The target is a DUF596 domain-containing protein from Betaproteobacteria.

Target sequence: MKIDHIEDILRCSFGLWISGLFSAISGWNSGITFQEQREAFFGLLEQLLNEGKIKFCPPNEFWREGYDVWDADADTILEYLRSRWPIGASSEKDVSLTNYFYDMPAILWVAPDGTLHGS

Starting minibinder sequence: MEYSLLKKMKKRGKRYVKSKASLFSLGKAVYEDIKKLDEFAGLSEEEIDELIKDVVEEVAKANGLDDNIDELLEEIMDFLKN

Predicted starting complex, target first:
Amino acid sequence: MKIDHIEDILRCSFGLWISGLFSAISGWNSGITFQEQREAFFGLLEQLLNEGKIKFCPPNEFWREGYDVWDADADTILEYLRSRWPIGASSEKDVSLTNYFYDMPAILWVAPDGTLHGS
Amino acid sequence: MEYSLLKKMKKRGKRYVKSKASLFSLGKAVYEDIKKLDEFAGLSEEEIDELIKDVVEEVAKANGLDDNIDELLEEIMDFLKN
Repeated sequence: MKIDHIEDILRCSFGLWISGLFSAISGWNSGITFQEQREAFFGLLEQLLNEGKIKFCPPNEFWREGYDVWDADADTILEYLRSRWPIGASSEKDVSLTNYFYDMPAILWVAPDGTLHGS
Repeated sequence: MEYSLLKKMKKRGKRYVKSKASLFSLGKAVYEDIKKLDEFAGLSEEEIDELIKDVVEEVAKANGLDDNIDELLEEIMDFLKN
């Protein structure tokens, strides 16, 4: 994965929904193709999970106070997200991609003090 | 007019939005999706604002985050336009 402006991408995405991170990649890297954007997105998620900068809620979570953290390794989380990527999505305007981001488990952003910021 | 995506936005917001900061994030996500999707291309700015407020207010009320809701909505809308 090769993209520029990762620090700016993360700064503007912190605390926002995961779709905001996906959009920021193309916003900071003009000319990137949708496929390159998708690969960069998953590569960045892997990096952030491995660095402990993000976590996820478990899939199919019922409402409750506070956030449950999905207790799984990064590969398990990434496989879940990759396997559900909408087949045939070809642009950010594709409603199937919008539905995908609303259906996936919530991203939890880890602040420097260790607190979790859900979105 | 009923938009099925707005129902999904409300459902997800009710599930995950647990703070006023997260309501701002919800508002931003709703705004960005409405502006990008062809389904909403015919709406005026006023109509878009009303849809965002509808989603944010319903989620705030469902999750007990609606103290001073009119002021909160105004703050969120100002955030989205800057």

All structures and outcomes described here are model predictions, and none is an experimental measurement.

## Candidate 1: position 29

How does Ala29Glu, in the binder's second helix, compare with the starting design?

It ranks higher and becomes the running best. Alanine only rests against target Trp17, whereas glutamate keeps that contact and adds a hydrogen bond to target Ser19. The extra reach to a polar partner probably helps. Binder Lys36 also gains a hydrogen bond to the backbone of target Glu92.

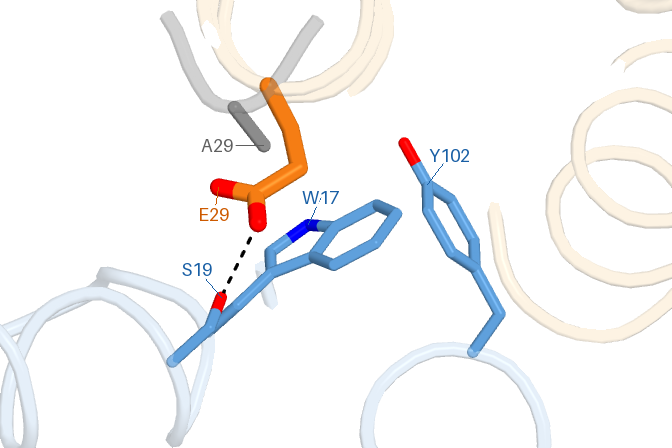
Ala29Glu beside target Trp17, Ser19 and Tyr102, with the old side chain gray, the new one orange and the target's residues blue. In every panel, a dashed line is a polar contact in that particular model; only those that persist from model to model count as bonds in the text.

## Candidate 2: position 26

What does Leu26Glu do, one turn earlier in that helix?

It ranks far lower than the running best. Leucine packs against target Trp17, which glutamate hardly reaches, and binder Arg12 and Lys18 lose hydrogen bonds to the target backbone. A charged group is probably a poor replacement for a fitted nonpolar surface beside this ring.

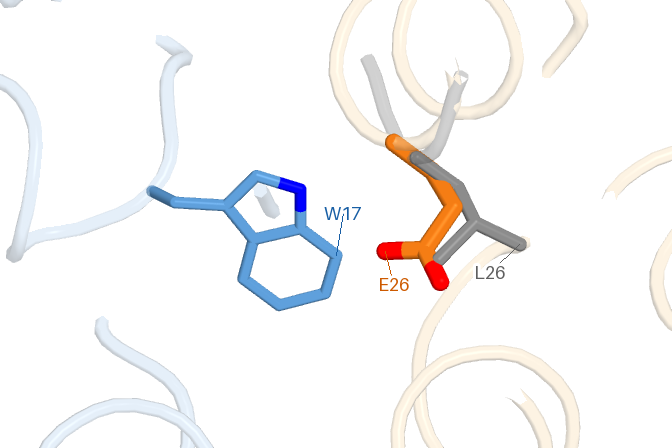
Leu26Glu with target Trp17.

## Candidate 3: position 17

How does the loop between the binder's first two helices respond to Val17Thr?

The substitution is predicted to be harmless, leaving the rank about level, and is not kept. Valine's backbone hydrogen bond to target Trp63 disappears, and threonine only grazes target Ser119. The neighboring binder Tyr16 gains a backbone hydrogen bond to target Tyr67, which may compensate.

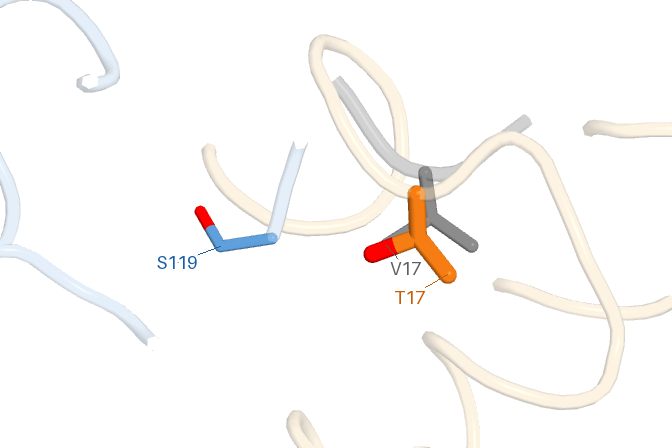
Val17Thr with target Ser119.

## Candidate 4: position 12

What follows from Arg12Lys in the binder's first helix?

This is predicted to be very harmful, so arginine stays. Both residues pack against target Trp17 and Tyr102 and hydrogen bond to the backbone of target Met104, while a second backbone bond shifts from target Tyr102 to Phe101. Such similar contacts hardly explain the drop, but arginine's flat guanidinium group may suit the aromatic rings better than lysine's compact tip.

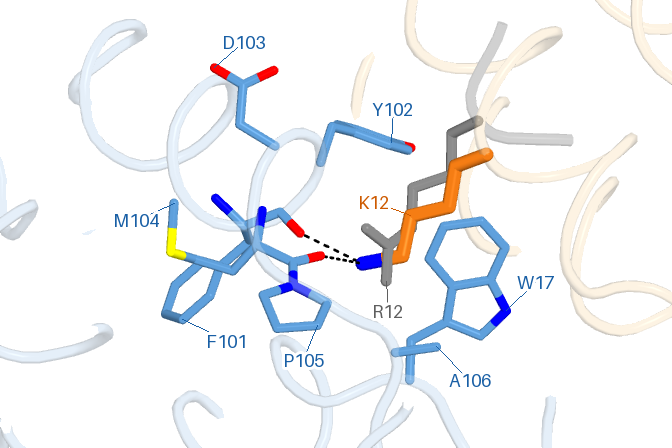
Arg12Lys among target Trp17 and the stretch from Phe101 to Ala106.

## Candidate 5: position 39

What is the effect of Glu39Ala, in the loop after the binder's second helix?

It is computed to be unfavorable and is dropped. Glutamate only brushes target Val95, and alanine has no lasting contact with the target. Binder Ser22 also loses a hydrogen bond to the backbone of target Ser119, but these small changes leave the cause unclear.

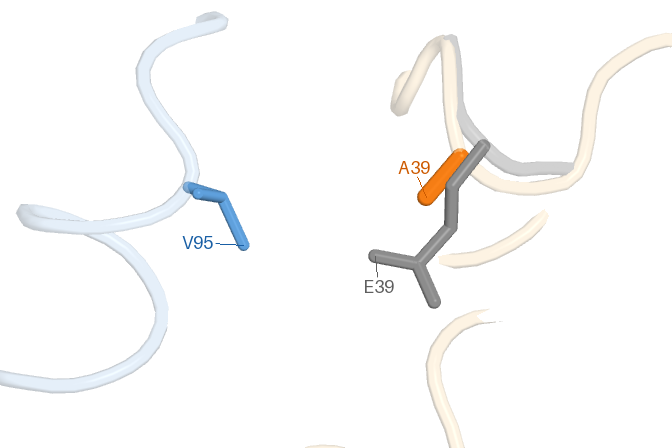
Glu39Ala with target Val95.

## Candidate 6: position 26

Where does Leu26Trp place the design?

It ranks far below the running best. The new tryptophan loses leucine's packing against target Trp17 and finds no stable partner on the target. Hydrogen bonds from binder Ser22, Glu29 and Lys36 vanish too. Taken with Leu26Glu, this suggests that the site needs leucine's size and shape as well as its nonpolar character.

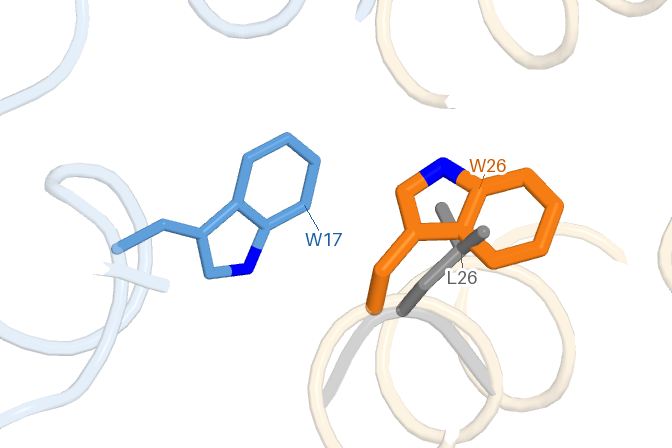
Leu26Trp with target Trp17.

## Candidate 7: position 29

How does Glu29Asp, which shortens the side chain by one carbon, fare?

The candidate ranks lower, and glutamate remains. Aspartate still lies against target Trp17 but makes no hydrogen bond to target Ser19, and binder Arg12 loses its bond to the backbone of target Tyr102. Since the charge is unchanged, reach is the likely difference.

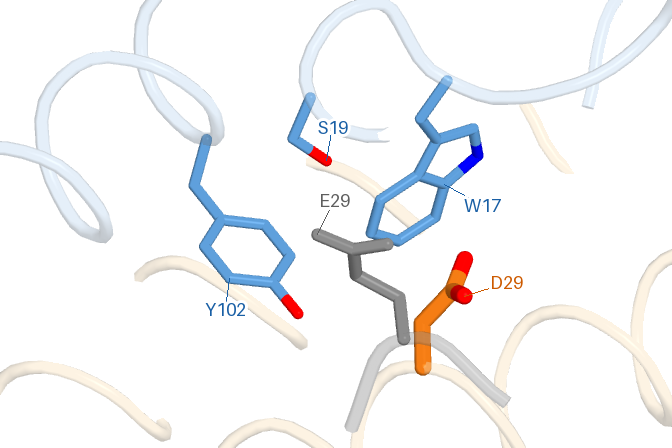
Glu29Asp with target Trp17, Ser19 and Tyr102.

## Candidate 8: position 30

What happens with Val30Lys in the binder's second helix?

It is computed to be strongly unfavorable. Valine makes only glancing contact with target Tyr102, and with lysine the complex cannot be placed reliably, so there are no new contacts to read. A long, charged side chain may disturb the binder's own packing or crowd the aromatic patch.

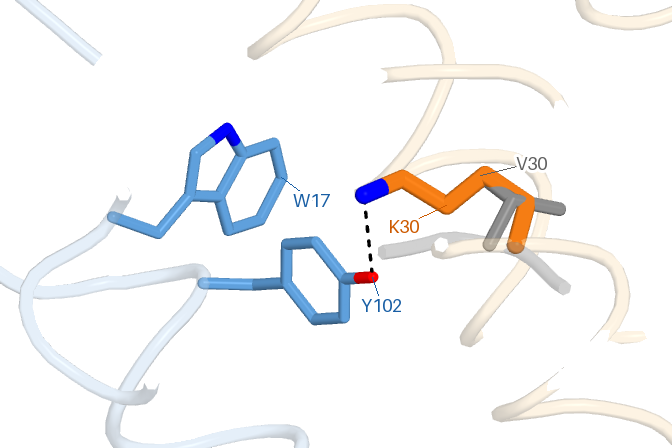
Val30Lys near target Trp17 and Tyr102.

## Candidate 9: position 12

What does an aromatic ring do in Arg12Phe?

The rank is essentially unchanged, and the running best keeps arginine. Phenylalanine gives up the hydrogen bonds to the backbone of target Tyr102 and Met104, but retains packing against target Trp17 and Tyr102 and adds Ala106. Given the result for lysine, a broad, flat group appears to matter more here than positive charge.

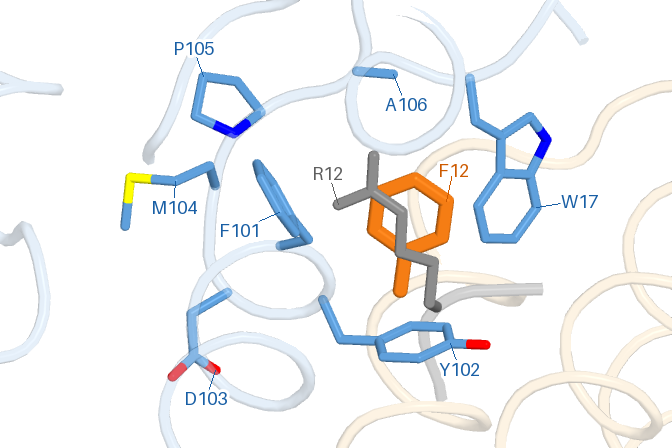
Arg12Phe among target Trp17 and the stretch from Phe101 to Ala106.

## Candidate 10: position 9

How does the binder's first helix take Met9Trp?

The design ranks much lower. Tryptophan packs against target Tyr102, as methionine does, and even adds a hydrogen bond to it. However, binder Lys8 loses packing with target Asp103, and binder Asp33 with target Thr98. The rigid ring system may be too bulky to let its neighbors settle.

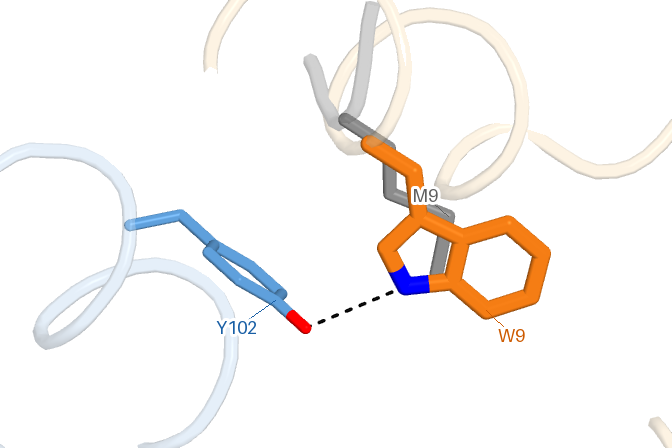
Met9Trp with target Tyr102.

## Candidate 11: position 17

What comes of Val17Ile in the binder's loop?

It is predicted to be harmful and is set aside. Like threonine, isoleucine lacks valine's backbone hydrogen bond to target Trp63 and only skims target Ser119. This time no bond appears elsewhere, which may account for the difference, although the contacts do not settle it.

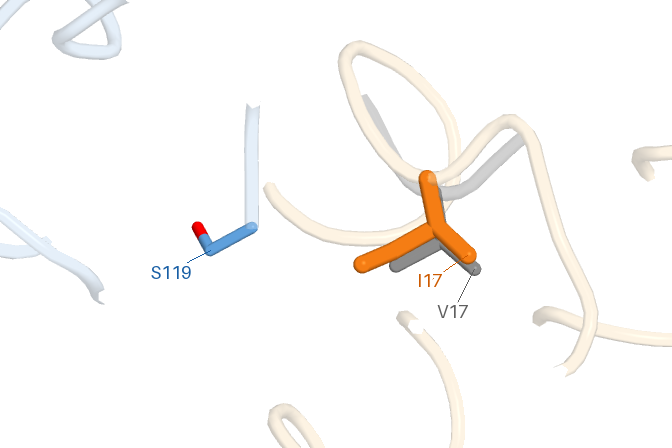
Val17Ile with target Ser119.

## Candidate 12: position 29

How does Glu29Trp compare with the running best?

It ranks lower. Tryptophan spreads across target Leu16, Trp17 and Gly20 but forms no hydrogen bond to replace glutamate's with target Ser19. Binder Lys36 also loses its bond to the backbone of target Glu92. Wider packing apparently does not make up for the missing polar contacts.

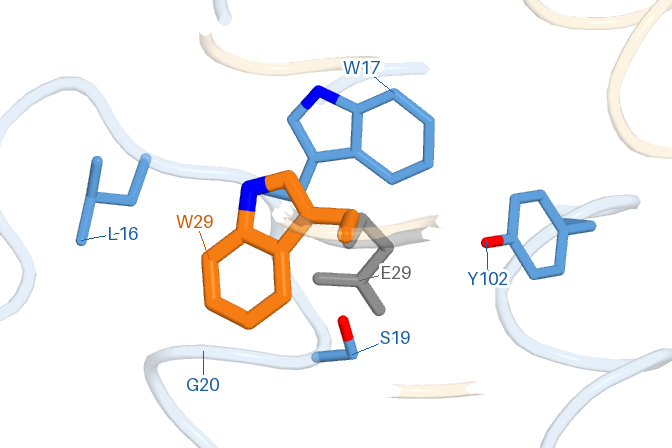
Glu29Trp with target Leu16, Trp17, Ser19, Gly20 and Tyr102.

## Candidate 13: position 9

What is the outcome of Met9Tyr?

This substitution is computed to be highly unfavorable. Methionine sits against target Tyr102, whereas the tyrosine variant yields no dependable binding arrangement. Together with Met9Trp, that suggests a space that accommodates a flexible aliphatic chain more readily than a large ring.

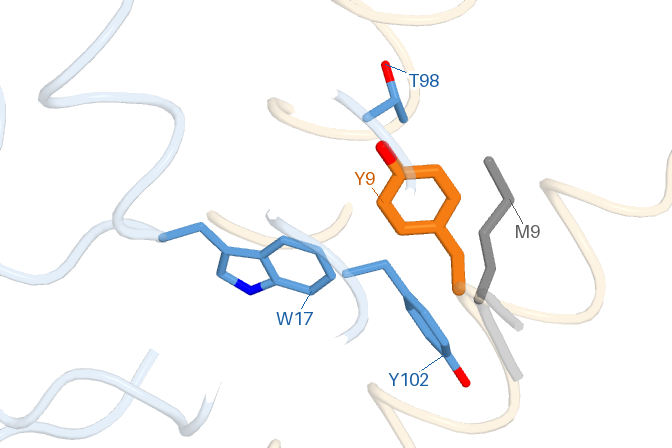
Met9Tyr near target Trp17, Thr98 and Tyr102.

## Candidate 14: position 5

What does Leu5Asp do near the start of the binder's first helix?

It is predicted to be severely harmful. Leucine packs against target Thr98 and Tyr102, and with aspartate the binder's position on the target becomes uncertain. A short carboxylate probably cannot cover this surface, and shielding its charge from water would be costly.

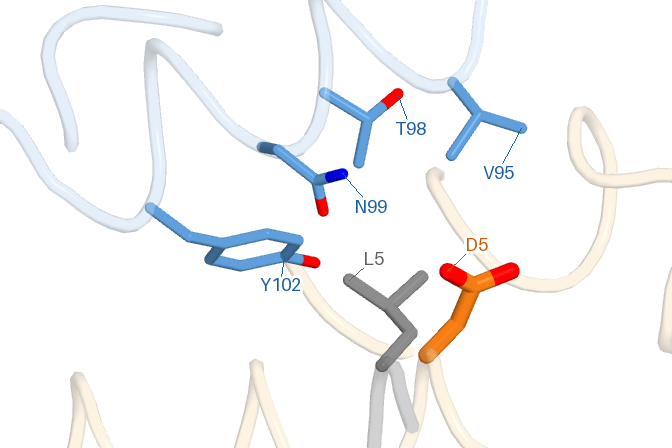
Leu5Asp near target Val95, Thr98, Asn99 and Tyr102.

## Candidate 15: position 9

Where does Met9Leu land?

It ranks about the same as the running best and is not carried forward. Leucine keeps methionine's packing against target Tyr102 and also touches target Trp17, while binder Leu5 and Lys8 trade some contacts for others. This fits a preference for a medium-sized aliphatic side chain.

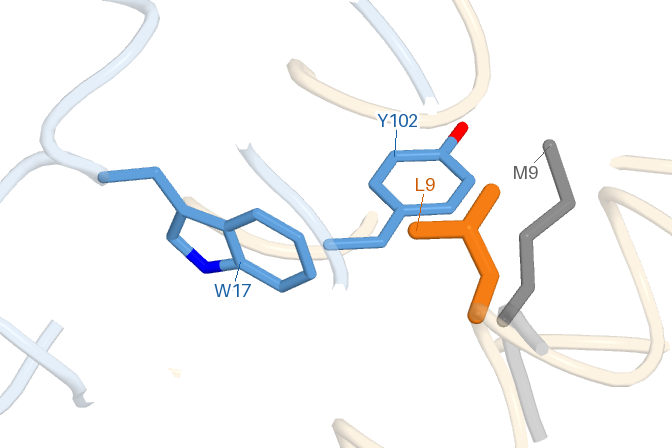
Met9Leu with target Trp17 and Tyr102.

## Candidate 16: position 29

What results from Glu29Tyr?

It is computed to be favorable and becomes the running best. Tyrosine packs against target Trp17 and hydrogen bonds to that residue's backbone, replacing glutamate's bond to target Ser19. Glutamate and tyrosine both combine packing with a hydrogen bond here, unlike alanine, aspartate or tryptophan. Tyrosine's advantage may come from setting one aromatic ring against another.

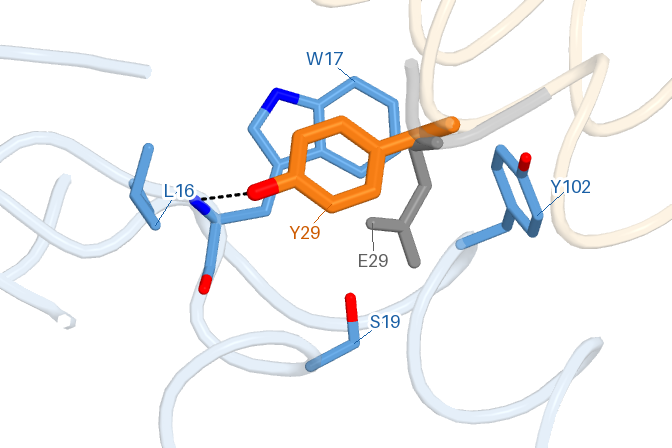
Glu29Tyr with target Leu16, Trp17, Ser19 and Tyr102.

## Candidate 17: position 21

How does Ala21Glu, early in the binder's second helix, affect the design?

It is predicted to be helpful and is kept. Neither residue makes sustained contact with the target. Binder Tyr16 gains a backbone hydrogen bond to target Tyr67, while binder Arg12 loses its bonds to the backbone of target Phe101, Tyr102 and Met104. These shifts do not clearly explain the gain, though a negative charge near the start of a helix can stabilize it.

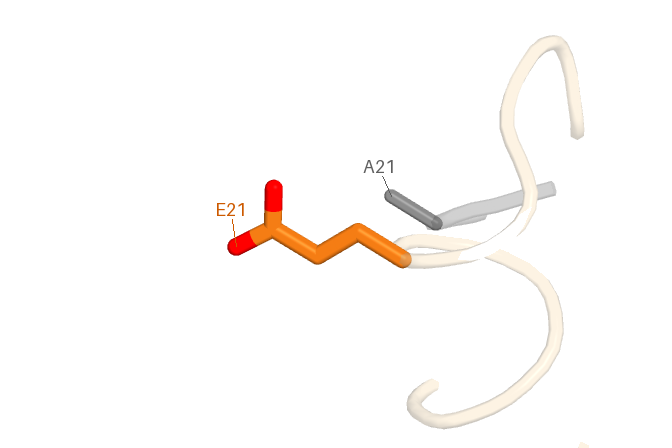
Ala21Glu, with no target residue close enough to be drawn.

## What the target wants

The best design overall carries Ala21Glu + Ala29Tyr. It ranks far higher than the start, and its interface is predicted with confidence.

Final sequence: MEYSLLKKMKKRGKRYVKSKESLFSLGKYVYEDIKKLDEFAGLSEEEIDELIKDVVEEVAKANGLDDNIDELLEEIMDFLKN

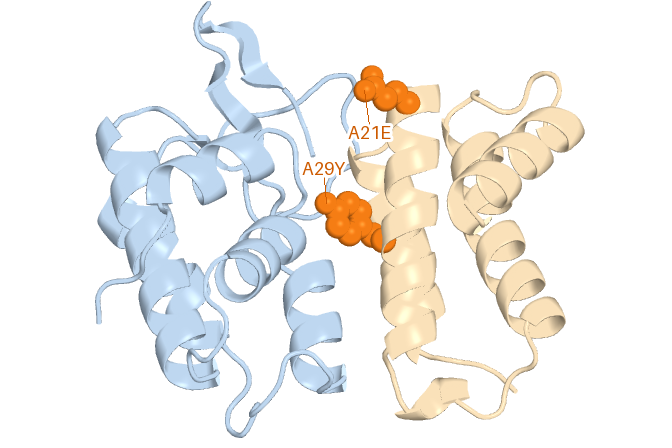
The whole final complex, with the target pale blue, the binder pale orange and the side chains that differ from the start as orange spheres.

The predictions favor a binder that fits closely around target Trp17 and Tyr102. On the binder, that means leucine at 5 and 26, methionine or leucine at 9, and a flat group, arginine or phenylalanine, at 12. Position 29 does best with a side chain that both packs and hydrogen bonds, tyrosine ahead of glutamate. Valine is worth retaining at 17 and 30, and glutamate is favored at 21 and 39 despite little or no direct contact.

Other modelled contacts surround this center, though no substitution tests them. Binder Lys8 and Lys11 form salt bridges with target Asp103 and Glu61, respectively, and binder Asp33 hydrogen bonds to target Tyr102. Binder Arg15, Tyr16 and Lys18 hold the target loop running from Cys57 to Tyr67.

The predictions disfavor acidic residues at binder positions 5 and 26, lysine at 12 or 30, large rings at 9 or 26, isoleucine at 17, and aspartate or tryptophan in place of glutamate or tyrosine at 29. Added contacts alone are a poor guide, since a side chain can gain them while its neighbors lose theirs.